# Reshaping a minibinder against the beta sliding clamp

The binder covers an exposed strand edge, and the hydrophobic and charged side chains around it, on a DNA polymerase III beta sliding clamp C-terminal domain-containing protein from the Terrabacteria group.

Target sequence: MIDGKFPDYQAILPKDHKTRAVLDAGDLLKACKQASIIAREGSNVVRFHLQPGADQTGKVNLLAESDETGASEIELEATVEGQELDIAFNVKFLQDGLEAITTKNVTIEANAHNTPAVLHSTGDEENVYVLMPMHIDGR

Starting binder: GDDADDYRLLAQERTPDGLDGIVADPDGNEIYMRLDKRERRVTLRLGNRRIHILNIDPEELDSDPTPAFLRIVAEAMRLVRARQ

The two are predicted to dock like this:
């Protein structure tokens, strides 16, 4: 070390808040299956846009793109706390996690576009699914 | 990193699709794990808790799997414990 001190790397890193989304598990699984039709012809990626809203009026948008088929975007109502976040997943593994959900609602928790997300049945802390994210171009 | 260095592989057994193992965490708790390379999944069991790690990179596991094994376990446990 040149001067005997490390820079404070926390001041350099983005100060991400945990983003927490709670939404109907059946609706999300259905949207994921619809998006998978396009995602499988492209990169196998589904991109989530988590948007907080006033008075529990947040949104979760699922985007999938393919050179052959075009694009789809599906918007779902959700309770979203924390910061707005974009994060992408492999559609097959996203679907696998969602098919394991046993409750009416599912909780998704994420910190940043490049860190794993946690998915679980809302209220269940004993069965937890950790989803490794896909890269988003330009990040 | 520090988290992976605090975990120790106690036992392992190769299976047709991957590996079964037992890892000790920093407190000595035993975490039972199963790696499935076909499904690209690691499943951890600690007491009543089950953690399913999806979309693992199979190329990390082509050589000596022990360092990758410990890194995957440590990362997952860190994330799960930080949710509290």

The binder's fifth strand pairs with the target backbone from Glu126 to Met132, while its second helix lies over target Pro116, Val118 and Val128. All structures and binding outcomes here are computed rather than measured. Each design modifies the working design, the best so far, and only improvements carry forward.

## Glu39Arg/Arg40Tyr

Binder Glu39, in a loop, grazes target Phe93, and Arg40, on the fourth strand, rests against it. Replacing both is predicted to weaken binding. Tyr40 still meets the ring, but the binder moves and loses hydrogen bonds to target Met132 and His120, a likely cost.

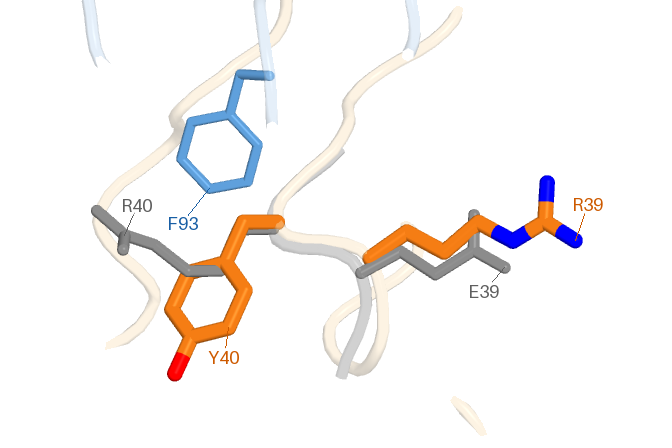
Glu39Arg/Arg40Tyr beside target Phe93, with old side chains gray, new ones orange and target residues blue. These views use one predicted model apiece and draw its polar contacts as dashes; the text follows the consensus of the predictions, so the two can differ.

## Arg50Gln/Leu54Gln

Both original residues pair with the target strand, and Leu54 also nestles against target Phe93 and Leu131. This design is predicted to bind far more weakly, and yields no reliable complex. Polar glutamine may suit that hydrophobic spot poorly, though neither substitution is tested alone.

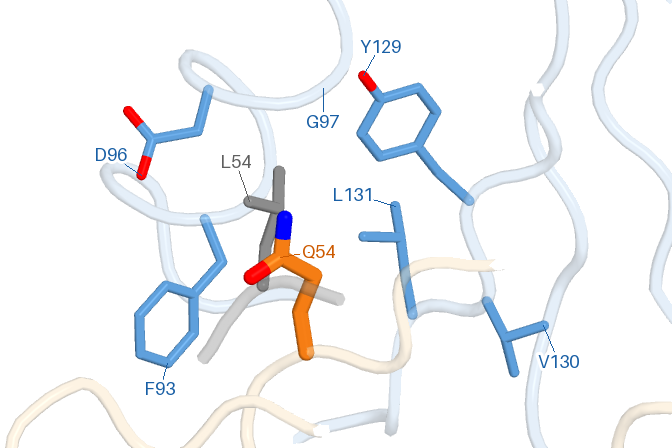
Leu54Gln among target Phe93, Tyr129 and Leu131.

## Asn48Arg/Ile53Val

Loop residue Asn48 brushes target Glu126, while Ile53, on the pairing strand, contacts target Val130. The substitutions are expected to help and enter the working design. Arg48 forms a salt bridge with Glu126, a plausible contributor, and the smaller Val53 still reaches Val130.

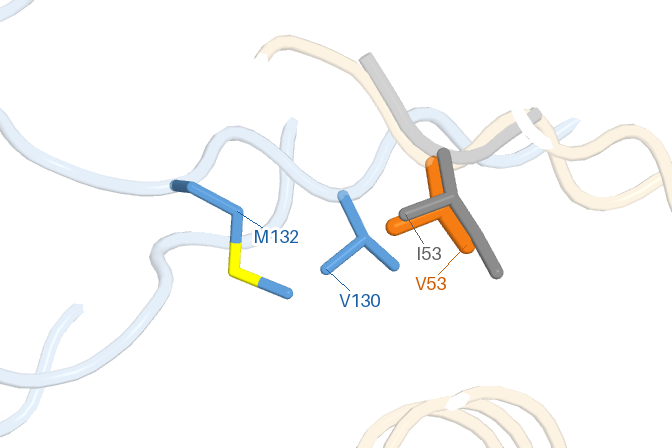
Ile53Val beside target Val130 and Met132.

## His52Tyr/Leu54Asn/Arg83Glu

Strand residues His52 and Leu54 cover target Tyr129, Phe93 and Leu131, and helical Arg83 meets target Glu109, Val118 and His120. The combination is predicted to be severely deleterious. No dependable structure emerges; lost hydrophobic packing and repulsion between Glu83 and target Glu109 are both possible causes.

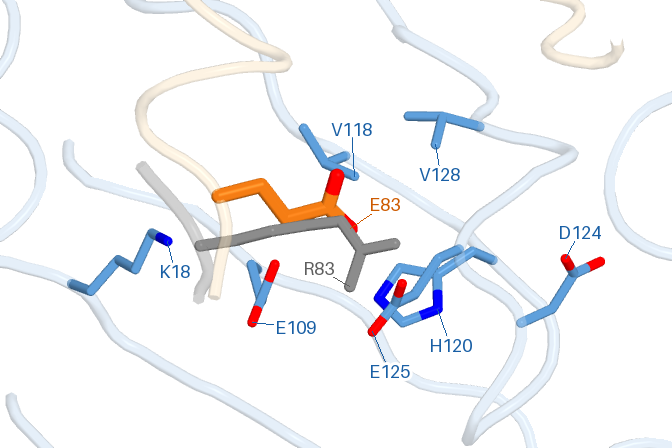
Arg83Glu near target Glu109, His120 and Glu125.

## His52Thr/Asn55Gly/Ala82Ser

His52 lies against target Tyr129, loop residue Asn55 contacts target Phe93 and Met132, and helical Ala82 scarcely reaches the target. Predicted to bind more tightly, this becomes the working design. Thr52 preserves the pairing, Gly55 nearly loses contact, and Ser82 gains a backbone hydrogen bond to target Lys18. Threonine's preference for strands may contribute, as may new hydrophobic contacts from binder Ile51 and Leu79.

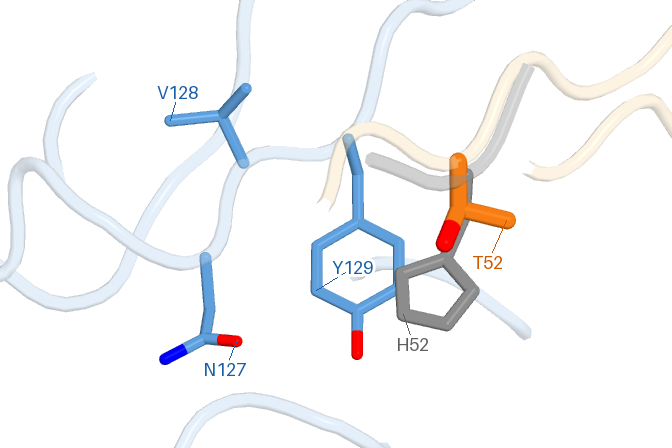
His52Thr alongside target Val128 and Tyr129.

## Arg48Ser/Gly55Asp

Arg48 pairs its charge with target Glu126, and Gly55 skims target Phe93 and Met132. The substitutions are predicted to be neutral and are dropped. Ser48 hydrogen-bonds to Glu126 and Asp55 meets Phe93, perhaps offsetting the lost salt bridge.

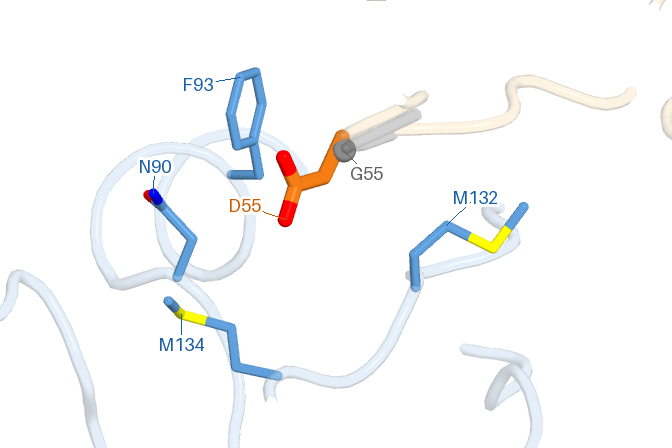
Gly55Asp near target Phe93 and Met132.

## Arg41Leu/Arg49Tyr

On neighboring binder strands, Arg41 forms a salt bridge with target Asp96 and Arg49 grazes target Glu125 and Glu126. Replacing them is expected to hurt. Tyr49 settles against Glu126, apparently too little to repay losing the bridge and binder Leu54's contact with target Phe93.

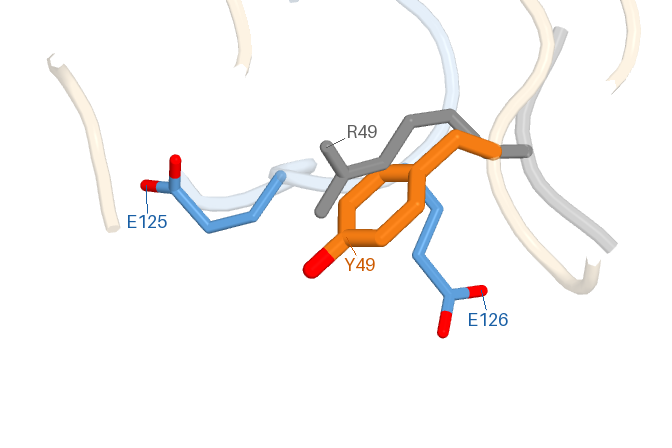
Arg49Tyr beside target Glu125 and Glu126.

## Arg40Trp/Thr52Ile/Val80Tyr

Arg40 contacts target Phe93, Thr52 meets target Tyr129, and helical Val80 brushes target Val128. Predicted binding weakens greatly. Ile52 keeps the pairing, but Trp40 disengages. Tyr80 reaches target Glu125 and Val128, yet its bulk may disturb the helix, since binder Leu79 leaves target Val118 and Val130.

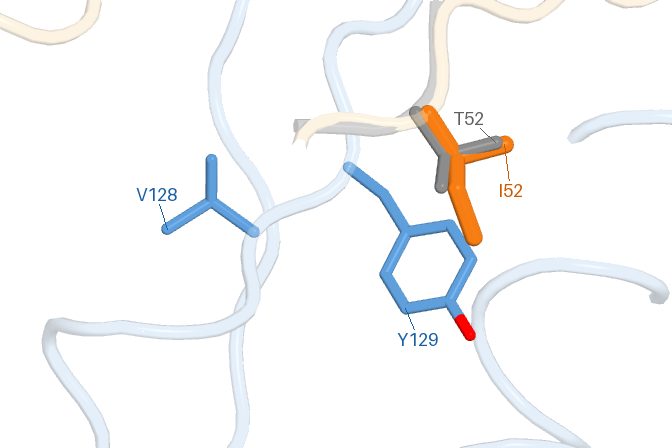
Thr52Ile alongside target Val128 and Tyr129.

## Ser63Ala/Leu79Ala

Ser63 occupies a loop outside the interface, whereas helical Leu79 touches target Pro116, Ala117, Val118 and Val130. The pair is predicted to be beneficial and is kept. Ala79 makes little contact, but binder Ala76 now reaches Val130 and Ser82 hydrogen-bonds to target Asn111. A smaller side chain may let the helix seat better.

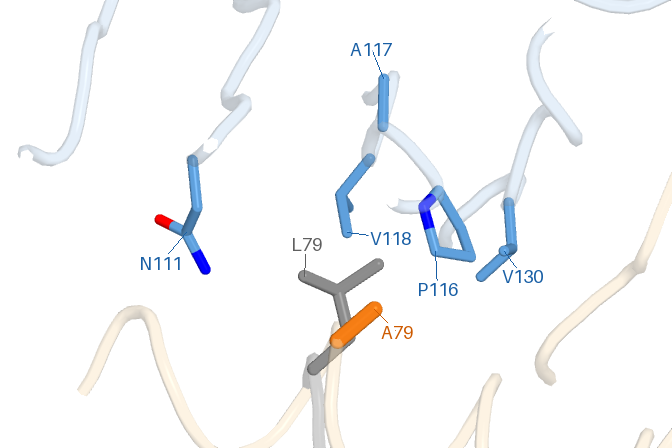
Leu79Ala facing target Pro116, Val118 and Val130.

## Leu54Met/Glu60Val

Leu54 sits among target Phe93, Tyr129 and Leu131; Glu60, in the first helix, makes no lasting contact. This design is predicted to bind more weakly. Met54 keeps those neighbors and adds target Asp96, but loses its backbone bond to target Met132, suggesting a poorer fit.

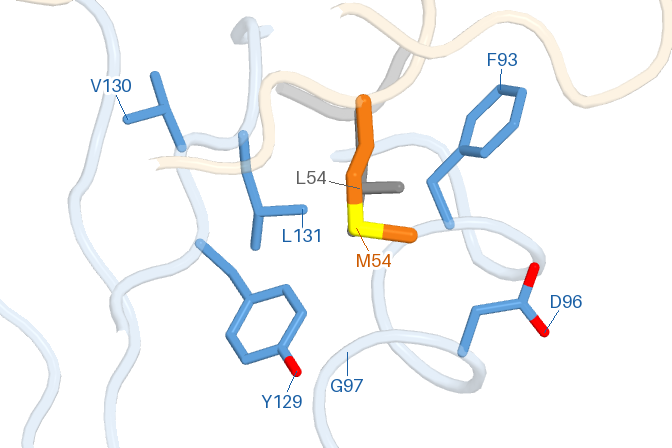
Leu54Met among target Phe93, Asp96, Tyr129 and Leu131.

## Gly55Ala/Ile72Leu

Gly55 lightly touches target Phe93 and Met132, while Ile72, in the second helix, stays clear. These substitutions are expected to hurt badly. Ala55 now contacts Phe93 and Leu72 contacts Met132, gains that do not explain the result.

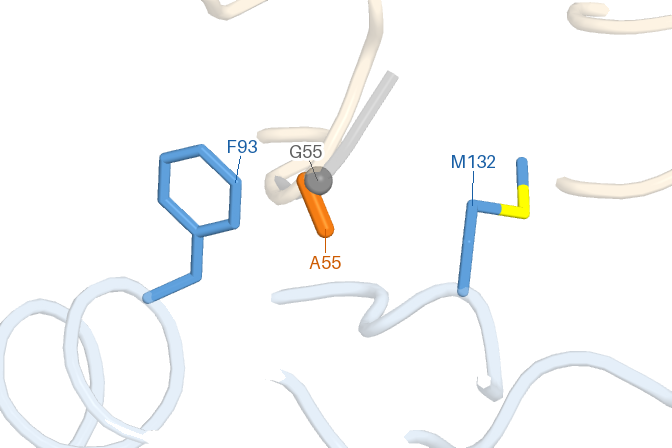
Gly55Ala near target Phe93 and Met132.

## Val53Phe/Ala79Val/Arg83Gln

Val53 contacts target Val130 and Met132, Ala79 grazes target Pro116 and Val118, and Arg83 forms salt bridges with target Glu109 and Glu125. The trio is predicted to weaken binding sharply. The binder moves, losing both bridges and the contact between Ala76 and target Val130. Added bulk at 53 and 79 may crowd the interface.

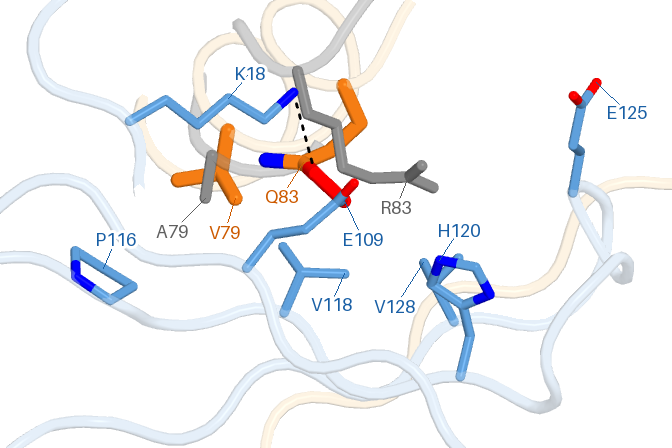
Arg83Gln/Ala79Val near target Glu109, Pro116 and Val118.

## Arg49Leu/Asp57Phe

Arg49 leans on target Glu126, and loop residue Asp57 lies outside the interface. Predicted binding is essentially unchanged, so the working design stays. Leu49 keeps the contact and Phe57 finds no partner, suggesting that neither charge is essential.

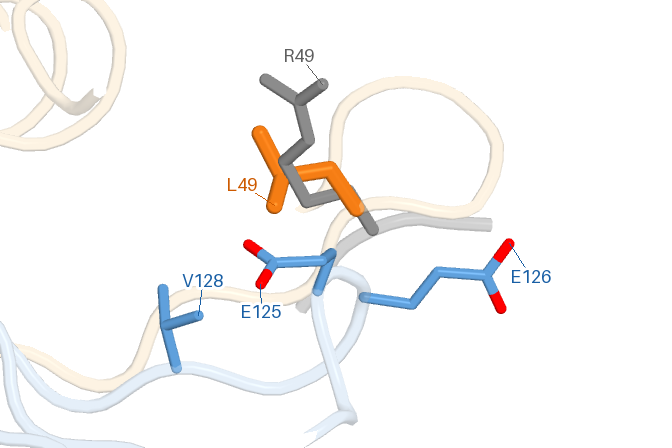
Arg49Leu beside target Glu125 and Glu126.

## Glu60Thr/Ala76Leu/Arg83Leu

Glu60 has no target partner, helical Ala76 touches target Val130, and Arg83 bridges target Glu109 and Glu125. The set is predicted to be strongly deleterious. Leu83 finds contacts around target Lys18 and Val118 but cannot form salt bridges, and Leu76 hardly reaches Val130. The binder is displaced, perhaps by the larger residue at 76, and loses a backbone bond to target Met132.

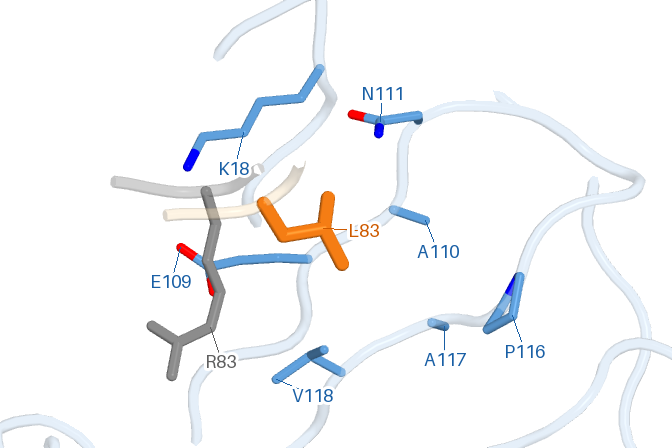
Arg83Leu among target Lys18, Glu109, Asn111 and Val118.

## Arg48Asn/Arg83Gln

Arg48 forms a salt bridge with target Glu126, as Arg83 does with target Glu109 and Glu125. Replacing both is predicted to be neutral, and neither substitution is kept. Asn48 makes little contact, but Gln83 hydrogen-bonds to target Glu109 and His120, which may compensate for the missing charges.

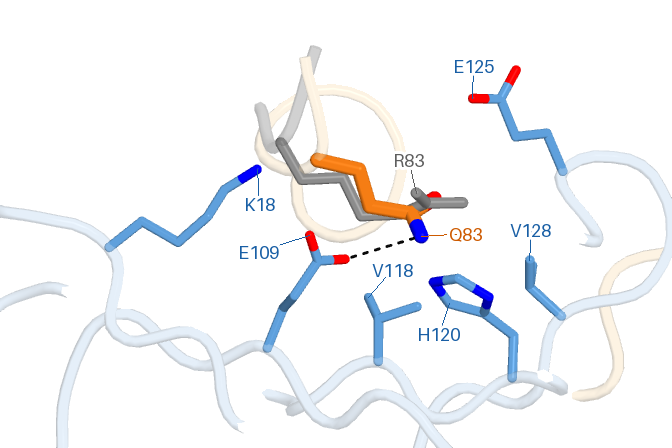
Arg83Gln near target Lys18, Glu109 and His120.

## Thr52Val/Glu75Lys

Thr52 lies against target Tyr129, and helical Glu75 against target Pro116. The substitutions are expected to make little difference and are set aside. Lys75 adds contact with target Met132. Val52 preserves the pairing, so threonine's hydroxyl seems dispensable.

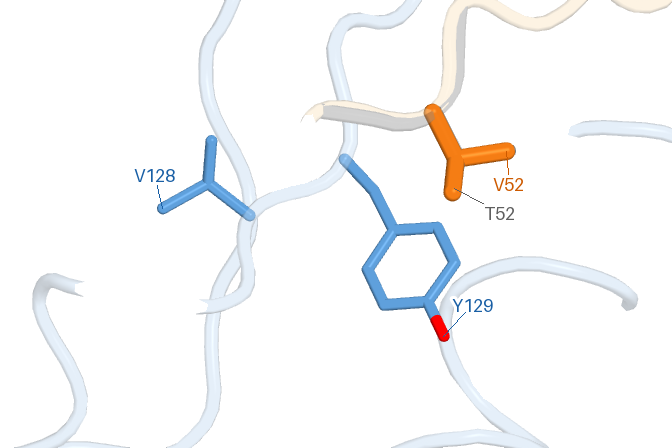
Thr52Val alongside target Val128 and Tyr129.

## Glu39Arg/Arg48Gln/Ala76Leu

Glu39 skims target Lys92 and Phe93, Arg48 bridges to target Glu126, and Ala76 touches target Val130. This design is predicted to bind much more weakly. The binder repositions, Gln48 lacks the bridge, Leu76 disengages, and binder Ser82 loses its hydrogen bonds to the target. Leucine may again be too large, although Glu39Arg also accompanies an earlier displacement.

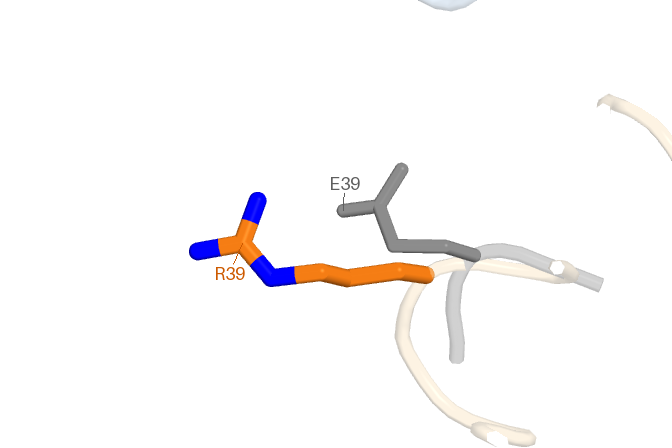
Glu39Arg, with the old binder superimposed on the new pose and no target residue near enough to draw.

## Val53Ile/Ser82Ile

Val53 contacts target Val130 and Met132, and Ser82 hydrogen-bonds to target Lys18 and Asn111. The pair is predicted to be deleterious. Ile53 loses Val130, while Ile82 keeps the backbone bond to Lys18 but only rests against Asn111. Either loss could matter.

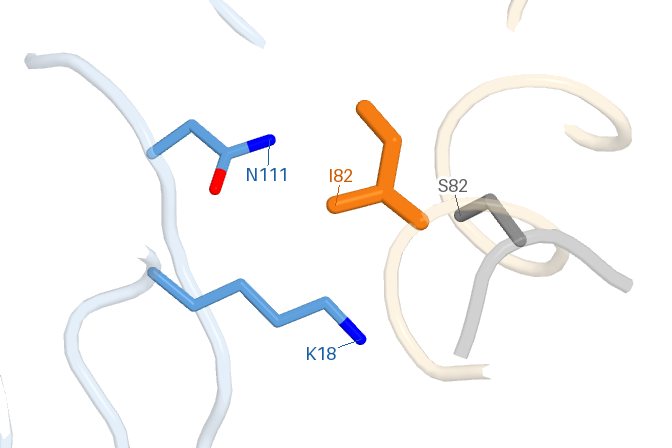
Ser82Ile beside target Lys18 and Asn111.

## Met33Gly/Arg40Gln

Met33, on the third strand, lies outside the interface, and Arg40 rests against target Phe93. The substitutions are predicted to strengthen binding and join the working design. Gln40 still meets Phe93, while binder Arg41 loses its salt bridge to target Asp96. The contacts leave this gain unexplained.

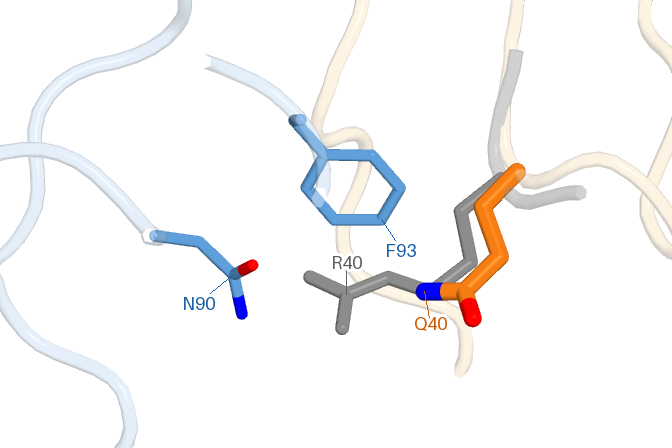
Arg40Gln near target Asn90 and Phe93.

## What this target wants from a binder

The best design overall: GDDADDYRLLAQERTPDGLDGIVADPDGNEIYGRLDKREQRVTLRLGRRRITVLGIDPEELDADPTPAFLRIVAEAMRAVRSRQ

It carries Met33Gly/Arg40Gln/Asn48Arg/His52Thr/Ile53Val/Asn55Gly/Ser63Ala/Leu79Ala/Ala82Ser and is predicted to bind far more tightly than the starting binder, with a confidently modelled interface.

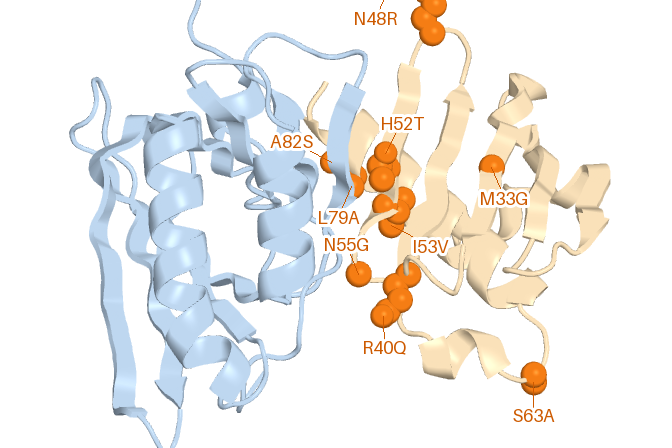
The final complex, with the target pale blue, the binder pale orange and substituted side chains as orange spheres.

The predictions favor intact backbone pairing through binder positions 50, 52 and 54. Along that strand, they support threonine or valine at 52 over target Tyr129, valine at 53 against target Val130, and leucine at 54 between target Phe93 and Leu131. Nearby, binder Gln40 covers Phe93, and Arg48 complements target Glu126, though its charge appears replaceable.

On the binder's helix, they favor alanine at 76 and 79, serine at 82 to hydrogen-bond with target Asn111, and arginine or glutamine at 83 as a polar partner for target Glu109.

They disfavor designs with polar residues at 54, added bulk at 53, 76, 79 or 80, and glutamate or leucine at 83. Because every design combines substitutions, these preferences at individual positions remain inferences.